# Fitting a helical minibinder to a Planctomycetota DNA repair protein

A surface that mixes charged and nonpolar side chains poses a chemical problem. Covering its nonpolar groups is favorable, but doing so can strip water from the neighboring charges, which then need new partners. The site considered here is such a surface, part helix and part loop. It belongs to a recombination and DNA repair protein from Planctomycetota, and the sequence shown may be a single domain of that protein.

Target sequence: MTSESPKSPEWTEREPESDPMRTAFVAAIEALRPGEVVSYGDVAARAGYPRRHRAVGQLLGASSDALPWWRVVYNDGRLPPVNPSLQEQRLLEEGVIMKRLRVLKSPLGRFAPALQSELVDPAQDL

Starting minibinder, 85 residues: EEEFLRRLRRRLRSPEQRRYFEAVRALVRGKRREGESERAIAEFLRFVFANLFRRVVDGDPEAARRYLPEAVELLARRFDELFAR

Predicted complex (target, then binder):
């Protein structure tokens, strides 16, 4: 499944009307940690716009290299076709388990074990 | 530390910076709804704010490294207070 075409100029080129949504997407993407892998839908839902996953794809297709774009994949772990070899390489460097350009498991995010954070230091004194 | 929060609240008068902090606040609310611990939320905020402040290098880089973790920790610990007026 591919992201929606960036040829929808009405919403992508109207910065004042899209500023709150764009800001929310940027914040949600920038908050992704190394080894945290989520879907486009997860970003949209976290940002408070759960039906706007295509707009996340359009943002990343137009965005600068400053965003951790490689941590965003399809719901089932497949990598988008833009530059999947580079994306896989960066994910592997962050401890993500991959098979044939598809995320299988990650330390954090959609593909993480539910108990991983609890088992690390459940009784750590701070 | 009250003066640090006062200075930070003045920076939030910028519409762009306030919108970004409100977006982070919305992320925190989502994590609380999903049952994430306050410890995990504090770690999340430390990560976000370390990224935000990473480019703040003013004068001595060693002094910036020494004080930046304290600023990040204070902001993460007192994040909800930024929106209390």

All structures and outcomes here come from comparing computed models, and none is measured. Each mutant is made from the best design so far, called the incumbent, and is judged against it. Replacements are always in the binder, and target residues are identified as such.

## 1. F47L

Replacing F47, in the binder's third helix, with leucine is predicted to be harmful. Leucine keeps the position nonpolar but gives up the broad face of the aromatic ring. Neither the starting design nor the mutant can be placed reliably on the target, so no particular contact accounts for the difference.

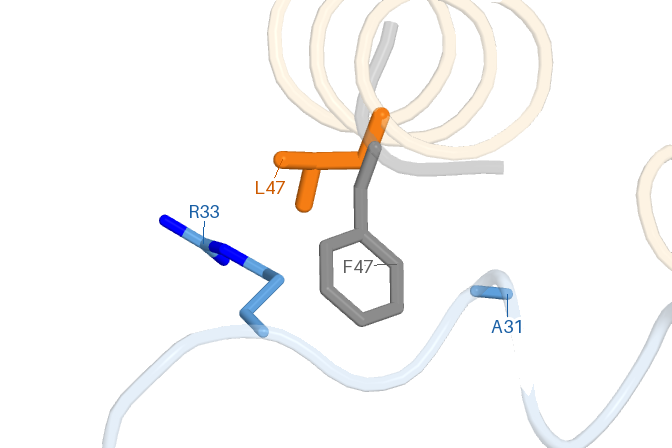
F47L near target A31 and R33, with the old binder laid onto the new pose; in the close-ups, the old side chain is gray, the new one orange and target residues blue. Throughout, dashed lines are the polar contacts of just the one model drawn; a bond that most other predictions lack is treated as absent in the text.

## 2. F47S

With serine at position 47, the mutant is predicted to bind more weakly. Serine removes most of the side chain's bulk and is a poorer helix former. Either could matter, but the binding geometry remains unresolved.

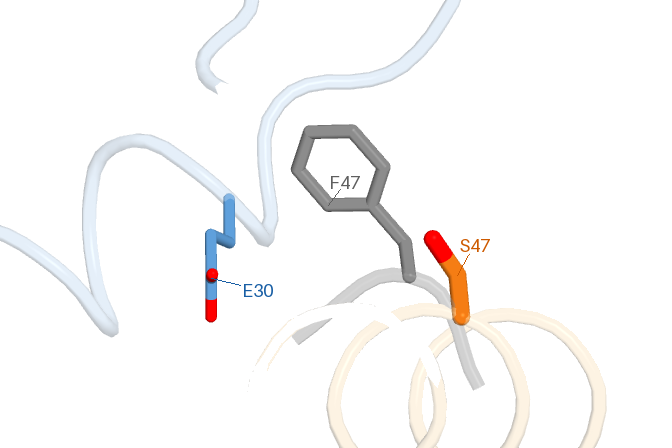
F47S and target E30, with the old binder superimposed on the new pose.

## 3. L27D

L27D, in helix 2, is predicted to be harmful. Aspartate is costly to bury and less suited to a helix than leucine. These are general expectations only, since the model settles on no dependable arrangement of the two chains.

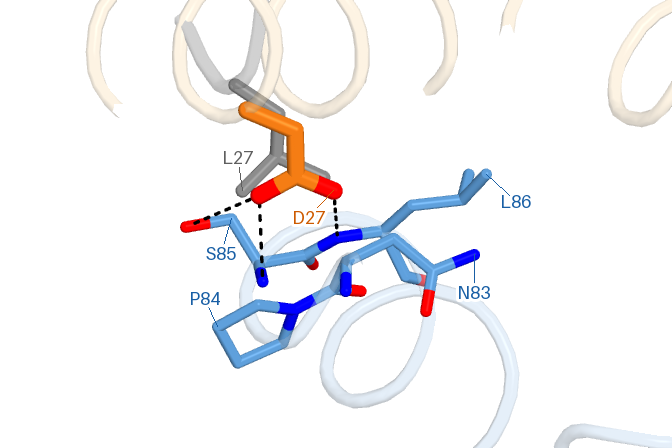
L27D with target N83, P84, S85 and L86, the old binder overlaid on the new pose.

## 4. L27A

The L27A mutant is also predicted to bind more weakly, again with an uncertain placement. Alanine is uncharged and favors helices, so the drawbacks of aspartate cannot explain both results. The simpler inference is that leucine's nonpolar bulk is useful.

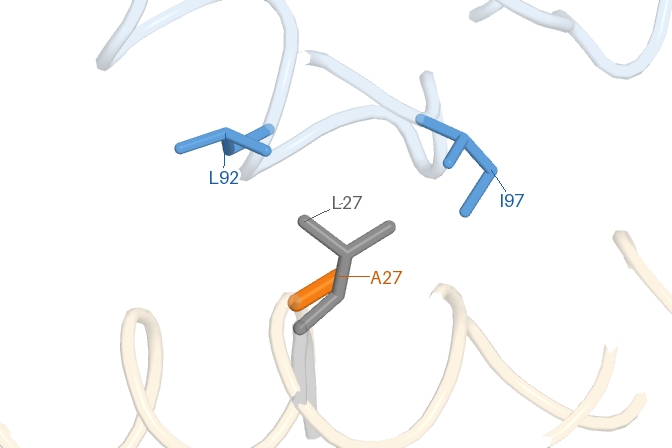
L27A with target L92 and I97, the old binder aligned to the new pose.

## 5. Y20L

Exchanging Y20 of helix 2 for leucine is predicted to weaken binding. The replacement removes a ring and a hydroxyl at once, and without a trustworthy complex their roles cannot be separated.

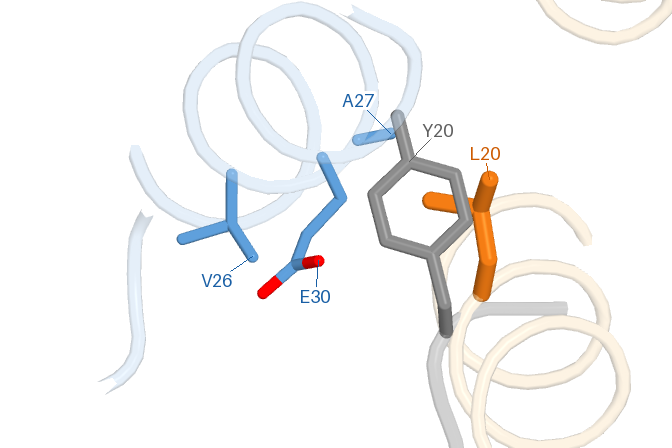
Y20L with target V26, A27 and E30, the old binder laid onto the new pose.

## 6. R19H

R19H, one position earlier in helix 2, is predicted to be harmful. A long, positive side chain becomes a shorter, mostly neutral ring. The binder's location is too doubtful to show why this ranks lower.

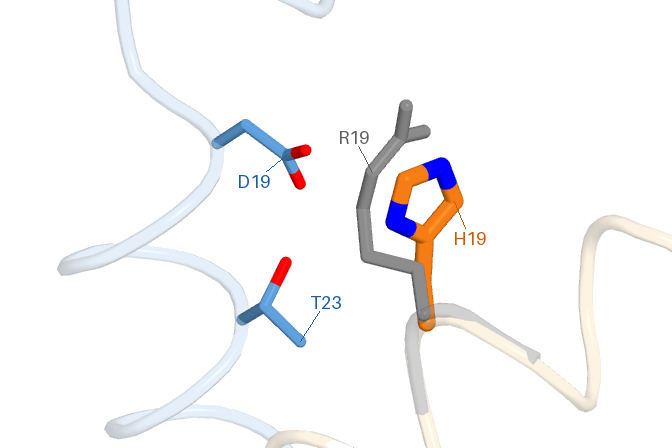
R19H with target D19 and T23, the old binder superimposed on the new pose.

## 7. F47K

The mutant with lysine at position 47 is predicted to bind more weakly. Lysine offers a flexible hydrocarbon stem and a charged tip in place of a rigid ring. No reliable contacts are available to interpret the change.

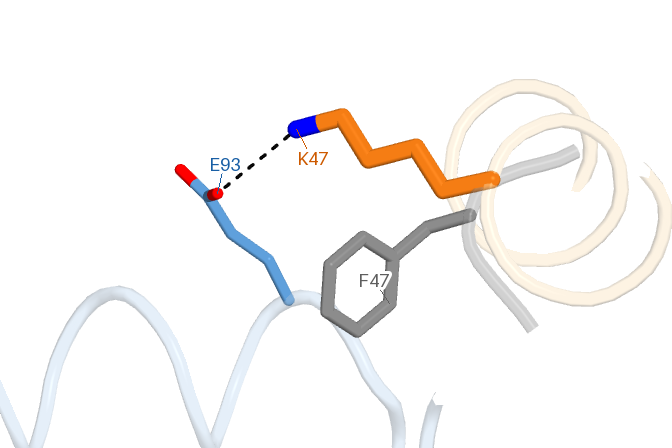
F47K and target E93, with the old binder overlaid on the new pose.

## 8. F47D

F47D is predicted to be harmful, and the complex stays poorly defined. Aliphatic, small polar, positive and negative side chains have now all ranked below phenylalanine. This pattern suggests that losing the ring matters more than the sign of any added charge.

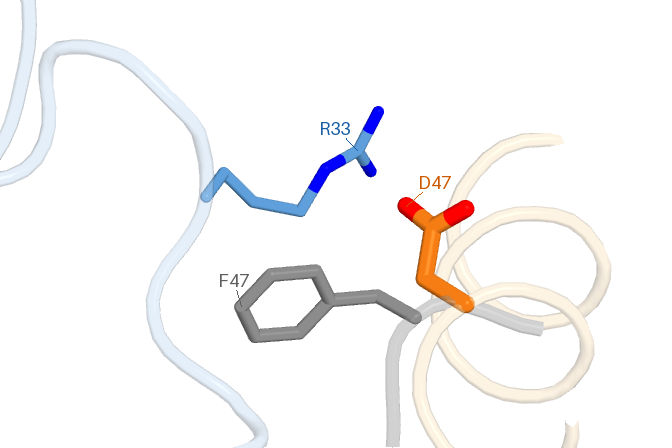
F47D and target R33, with the old binder aligned to the new pose.

## 9. R19Y

Tyrosine in place of R19 is predicted to weaken binding. Like histidine, it trades a positive charge for a ring without producing a credible binding mode, so removing that charge does not appear sufficient in this background. The starting design remains the incumbent.

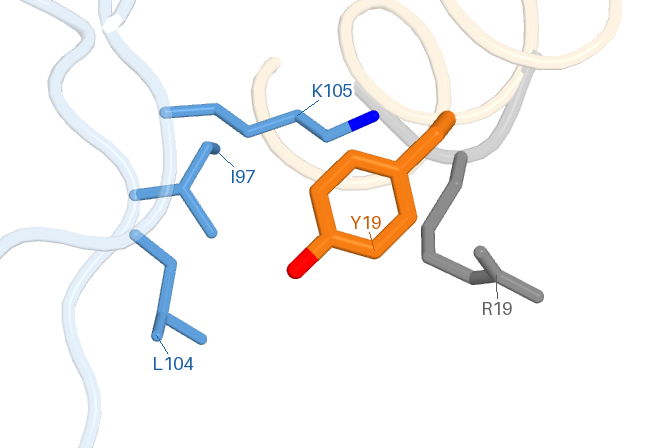
R19Y with target I97, L104 and K105, the old binder laid onto the new pose.

## 10. L52R

The L52R mutant, altered in helix 3, is predicted to bind more tightly and becomes the incumbent. The binder now takes up a well-defined position, in which R52 forms a salt bridge with target E30.

Leucine has nothing to offer a carboxylate, whereas arginine supplies both an opposite charge and hydrogen bond donors. Such a pairing plausibly helps select one orientation of the binder over its alternatives.

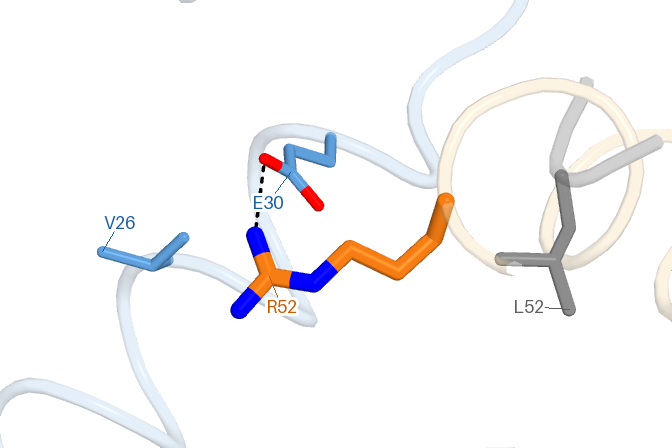
L52R with target V26 and E30.

## 11. F47R

Added to the L52R incumbent, F47R is predicted to be very harmful. In the incumbent, F47 rests against target A31, L32, R33 and P34, where a helix runs into a loop. With arginine there, the binder no longer has a reliable placement.

The ring probably serves as a nonpolar cover for this patch, while arginine would bring a positive charge toward target R33. The same amino acid can thus suit one position and be a poor match five residues away.

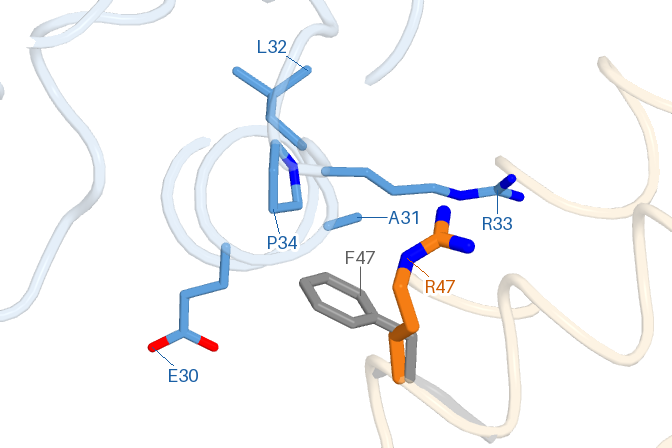
F47R with target E30, A31, L32, R33 and P34, the mutant laid onto the earlier design's pose.

## 12. R19E

The charge reversal R19E is predicted to be helpful, and it is carried forward with L52R. The old arginine only grazes target P20 and T23. Glutamate forms hydrogen bonds to target S18 and T23 and also packs against that threonine.

Serine and threonine hydroxyls are good donors to a carboxylate. A need for a strong acceptor would also fit the lack of benefit from histidine and tyrosine, although those were tested before L52R was present.

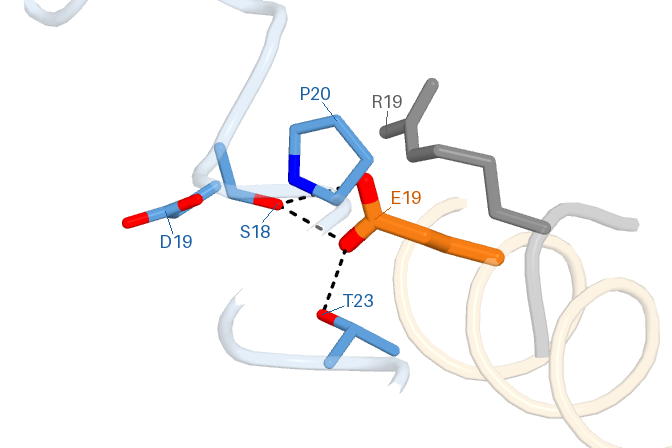
R19E with target S18, D19, P20 and T23.

## 13. Y20F

The Y20F mutant is predicted to bind much more weakly. In the incumbent, Y20 lies against target A27 and makes a hydrogen bond to target E30. Phenylalanine keeps the ring and lacks only the hydroxyl, yet the predicted complex becomes uncertain.

That hydrogen bond therefore seems important to this incumbent's arrangement. The earlier Y20L result, which also removes the hydroxyl, is consistent with this reading.

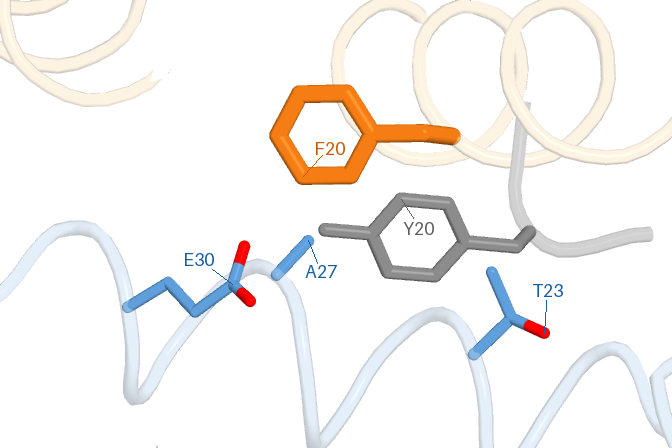
Y20F with target T23, A27 and E30.

## 14. Q17A

With Q17A in helix 2, the mutant is predicted to bind much more tightly, making Q17A/R19E/L52R the incumbent. Glutamine has no persistent contact with the target, whereas alanine packs against target W11. The binder also shifts: its L12 and Y20 now meet the same tryptophan, and its N51 forms a hydrogen bond to the backbone of target E30.

A likely explanation is that the small methyl group leaves room for the large indole ring to settle among nonpolar neighbors. The shift has costs, as binder F47 leaves target P34, and binder Y20 loses both its packing on target A27 and its hydrogen bond to target E30. A bond that seems important in one arrangement can be dispensable in another.

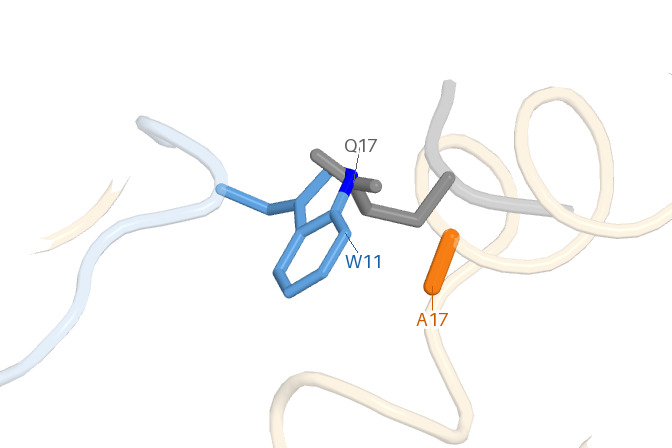
Q17A and target W11, with the old binder superimposed on the new pose.

## 15. F47R

In this new background, F47R is again predicted to be very harmful. Phenylalanine covers target A31, L32 and R33, but arginine keeps contact only with R33, placing two positive charges close together. The binder moves, and its L12, A17 and Y20 all lose target W11. A new contact between binder R55 and target L67 evidently does not compensate.

Lost packing, probably aggravated by repulsion, appears here to disturb the interface well beyond the replaced residue.

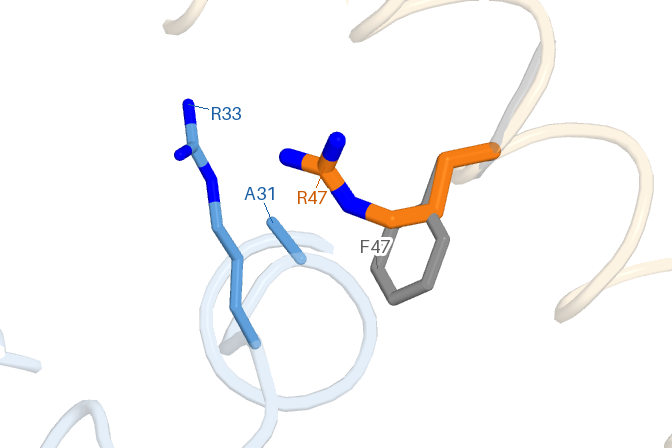
F47R with target A31 and R33, the old binder overlaid on the new pose.

## 16. F4Y

F4Y, in helix 1, is predicted to be harmless but brings no clear gain, so the incumbent stands. F4 packs against target K7 and P9, while tyrosine finds no lasting partner. Binder V56 also loses its contact with target P9. Since the outcome hardly changes, these contacts near the target's N-terminus probably contribute little.

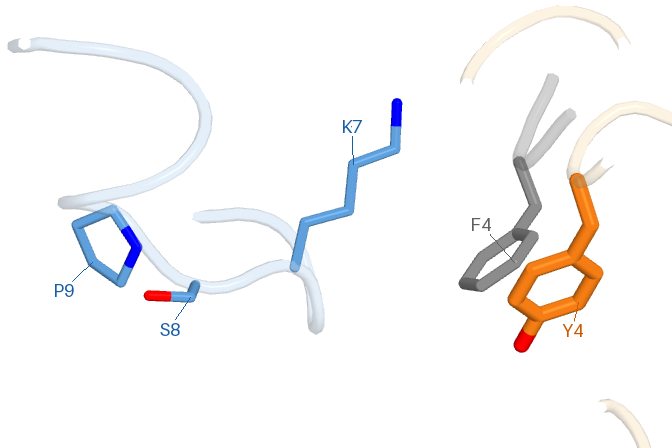
F4Y with target K7, S8 and P9.

## 17. F4I

The F4I mutant is predicted to bind about as tightly as the incumbent and is not retained. As with tyrosine, position 4 disengages from the target, and binder V56 parts from target P9. Two differently shaped side chains give the same result, strengthening the inference that the contacts of F4 are optional.

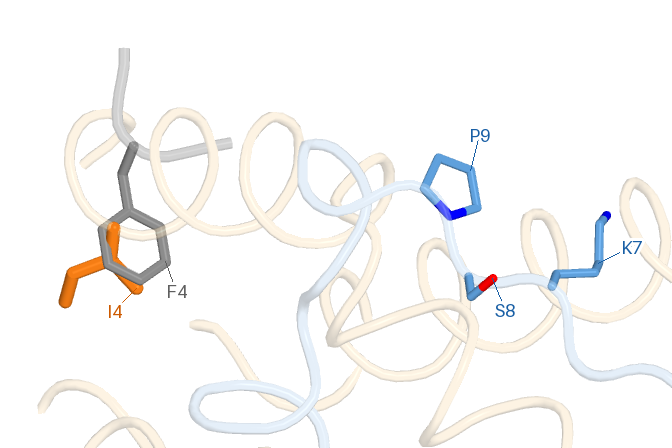
F4I with target K7, S8 and P9.

## 18. F44L

Replacing F44 of helix 3 with leucine is predicted to weaken binding, so phenylalanine stays. Its ring packs against target A31, whereas leucine only brushes target A31 and R33. Elsewhere, binder K31 comes close to the like charge of target R46, and binder V56 loses target P9.

An alanine projects only a short way from its helix, so covering it may require the reach of phenylalanine. The accompanying changes could also contribute to the loss.

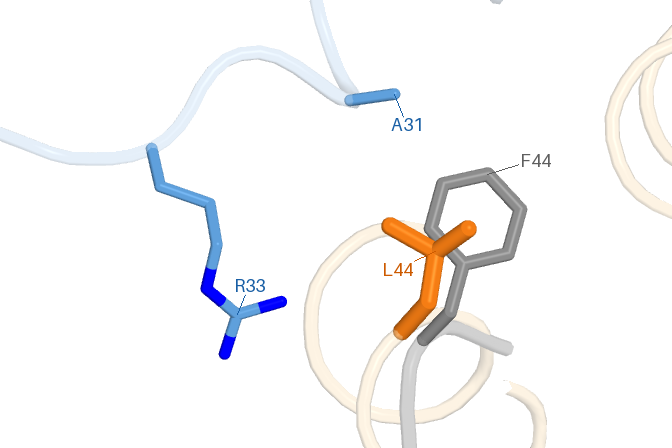
F44L with target A31 and R33.

## 19. E3N

E3N, near the start of helix 1, is predicted to be harmless, and the incumbent is unchanged. Neither glutamate nor asparagine keeps up a contact with the target, which fits the small consequence of removing this charge.

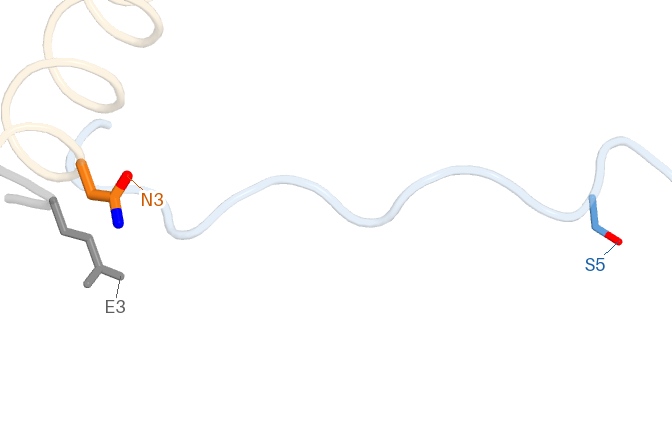
E3N with target S5.

## The best design and what the target favors

The best design of the series is Q17A/R19E/L52R. It is predicted to bind much more tightly than the starting design, and its interface is modelled with confidence.

Final sequence: EEEFLRRLRRRLRSPEAREYFEAVRALVRGKRREGESERAIAEFLRFVFANRFRRVVDGDPEAARRYLPEAVELLARRFDELFAR

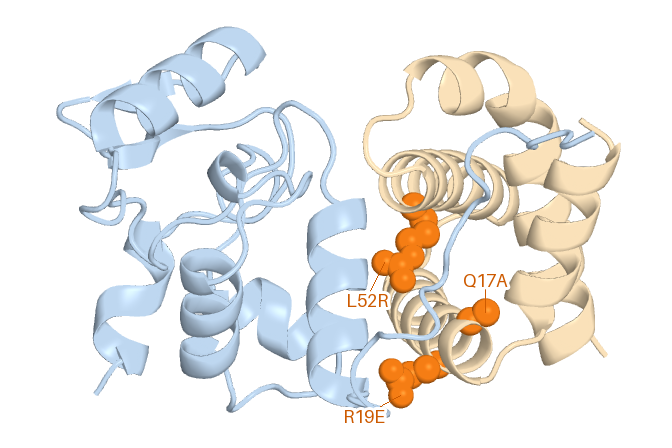
The whole final complex, with the target pale blue, the binder pale orange and the side chains changed by Q17A/R19E/L52R shown as orange spheres.

The predictions favor a binder that surrounds target W11. Position 17 does far better with a small nonpolar alanine than with glutamine, and binder L12, E16, Y20, R52 and V56 complete the packing around the tryptophan. Tyrosine remains the supported choice at position 20, although its hydroxyl was tested only before the binder shifted.

They also favor polar groups with specific partners. Arginine at binder position 52 pairs with target E30, which has a further salt bridge to binder R55 and a backbone hydrogen bond to binder N51. Glutamate at position 19 forms hydrogen bonds with target S18 and T23 and with the backbone of target D19.

Over the target's alanine-rich helix and the loop that follows, the models prefer large nonpolar side chains. Binder L27 covers target A27 and A28, binder F44 meets target A31, and binder F47 spans target A31 to R33. The changes to avoid are shrinking these three side chains or putting a charge at position 27 or 47, especially an arginine beside target R33. Binder positions 3 and 4 tolerate the replacements tried, so the predictions allow variation there while favoring close nonpolar packing and matched polar groups along helices 2 and 3.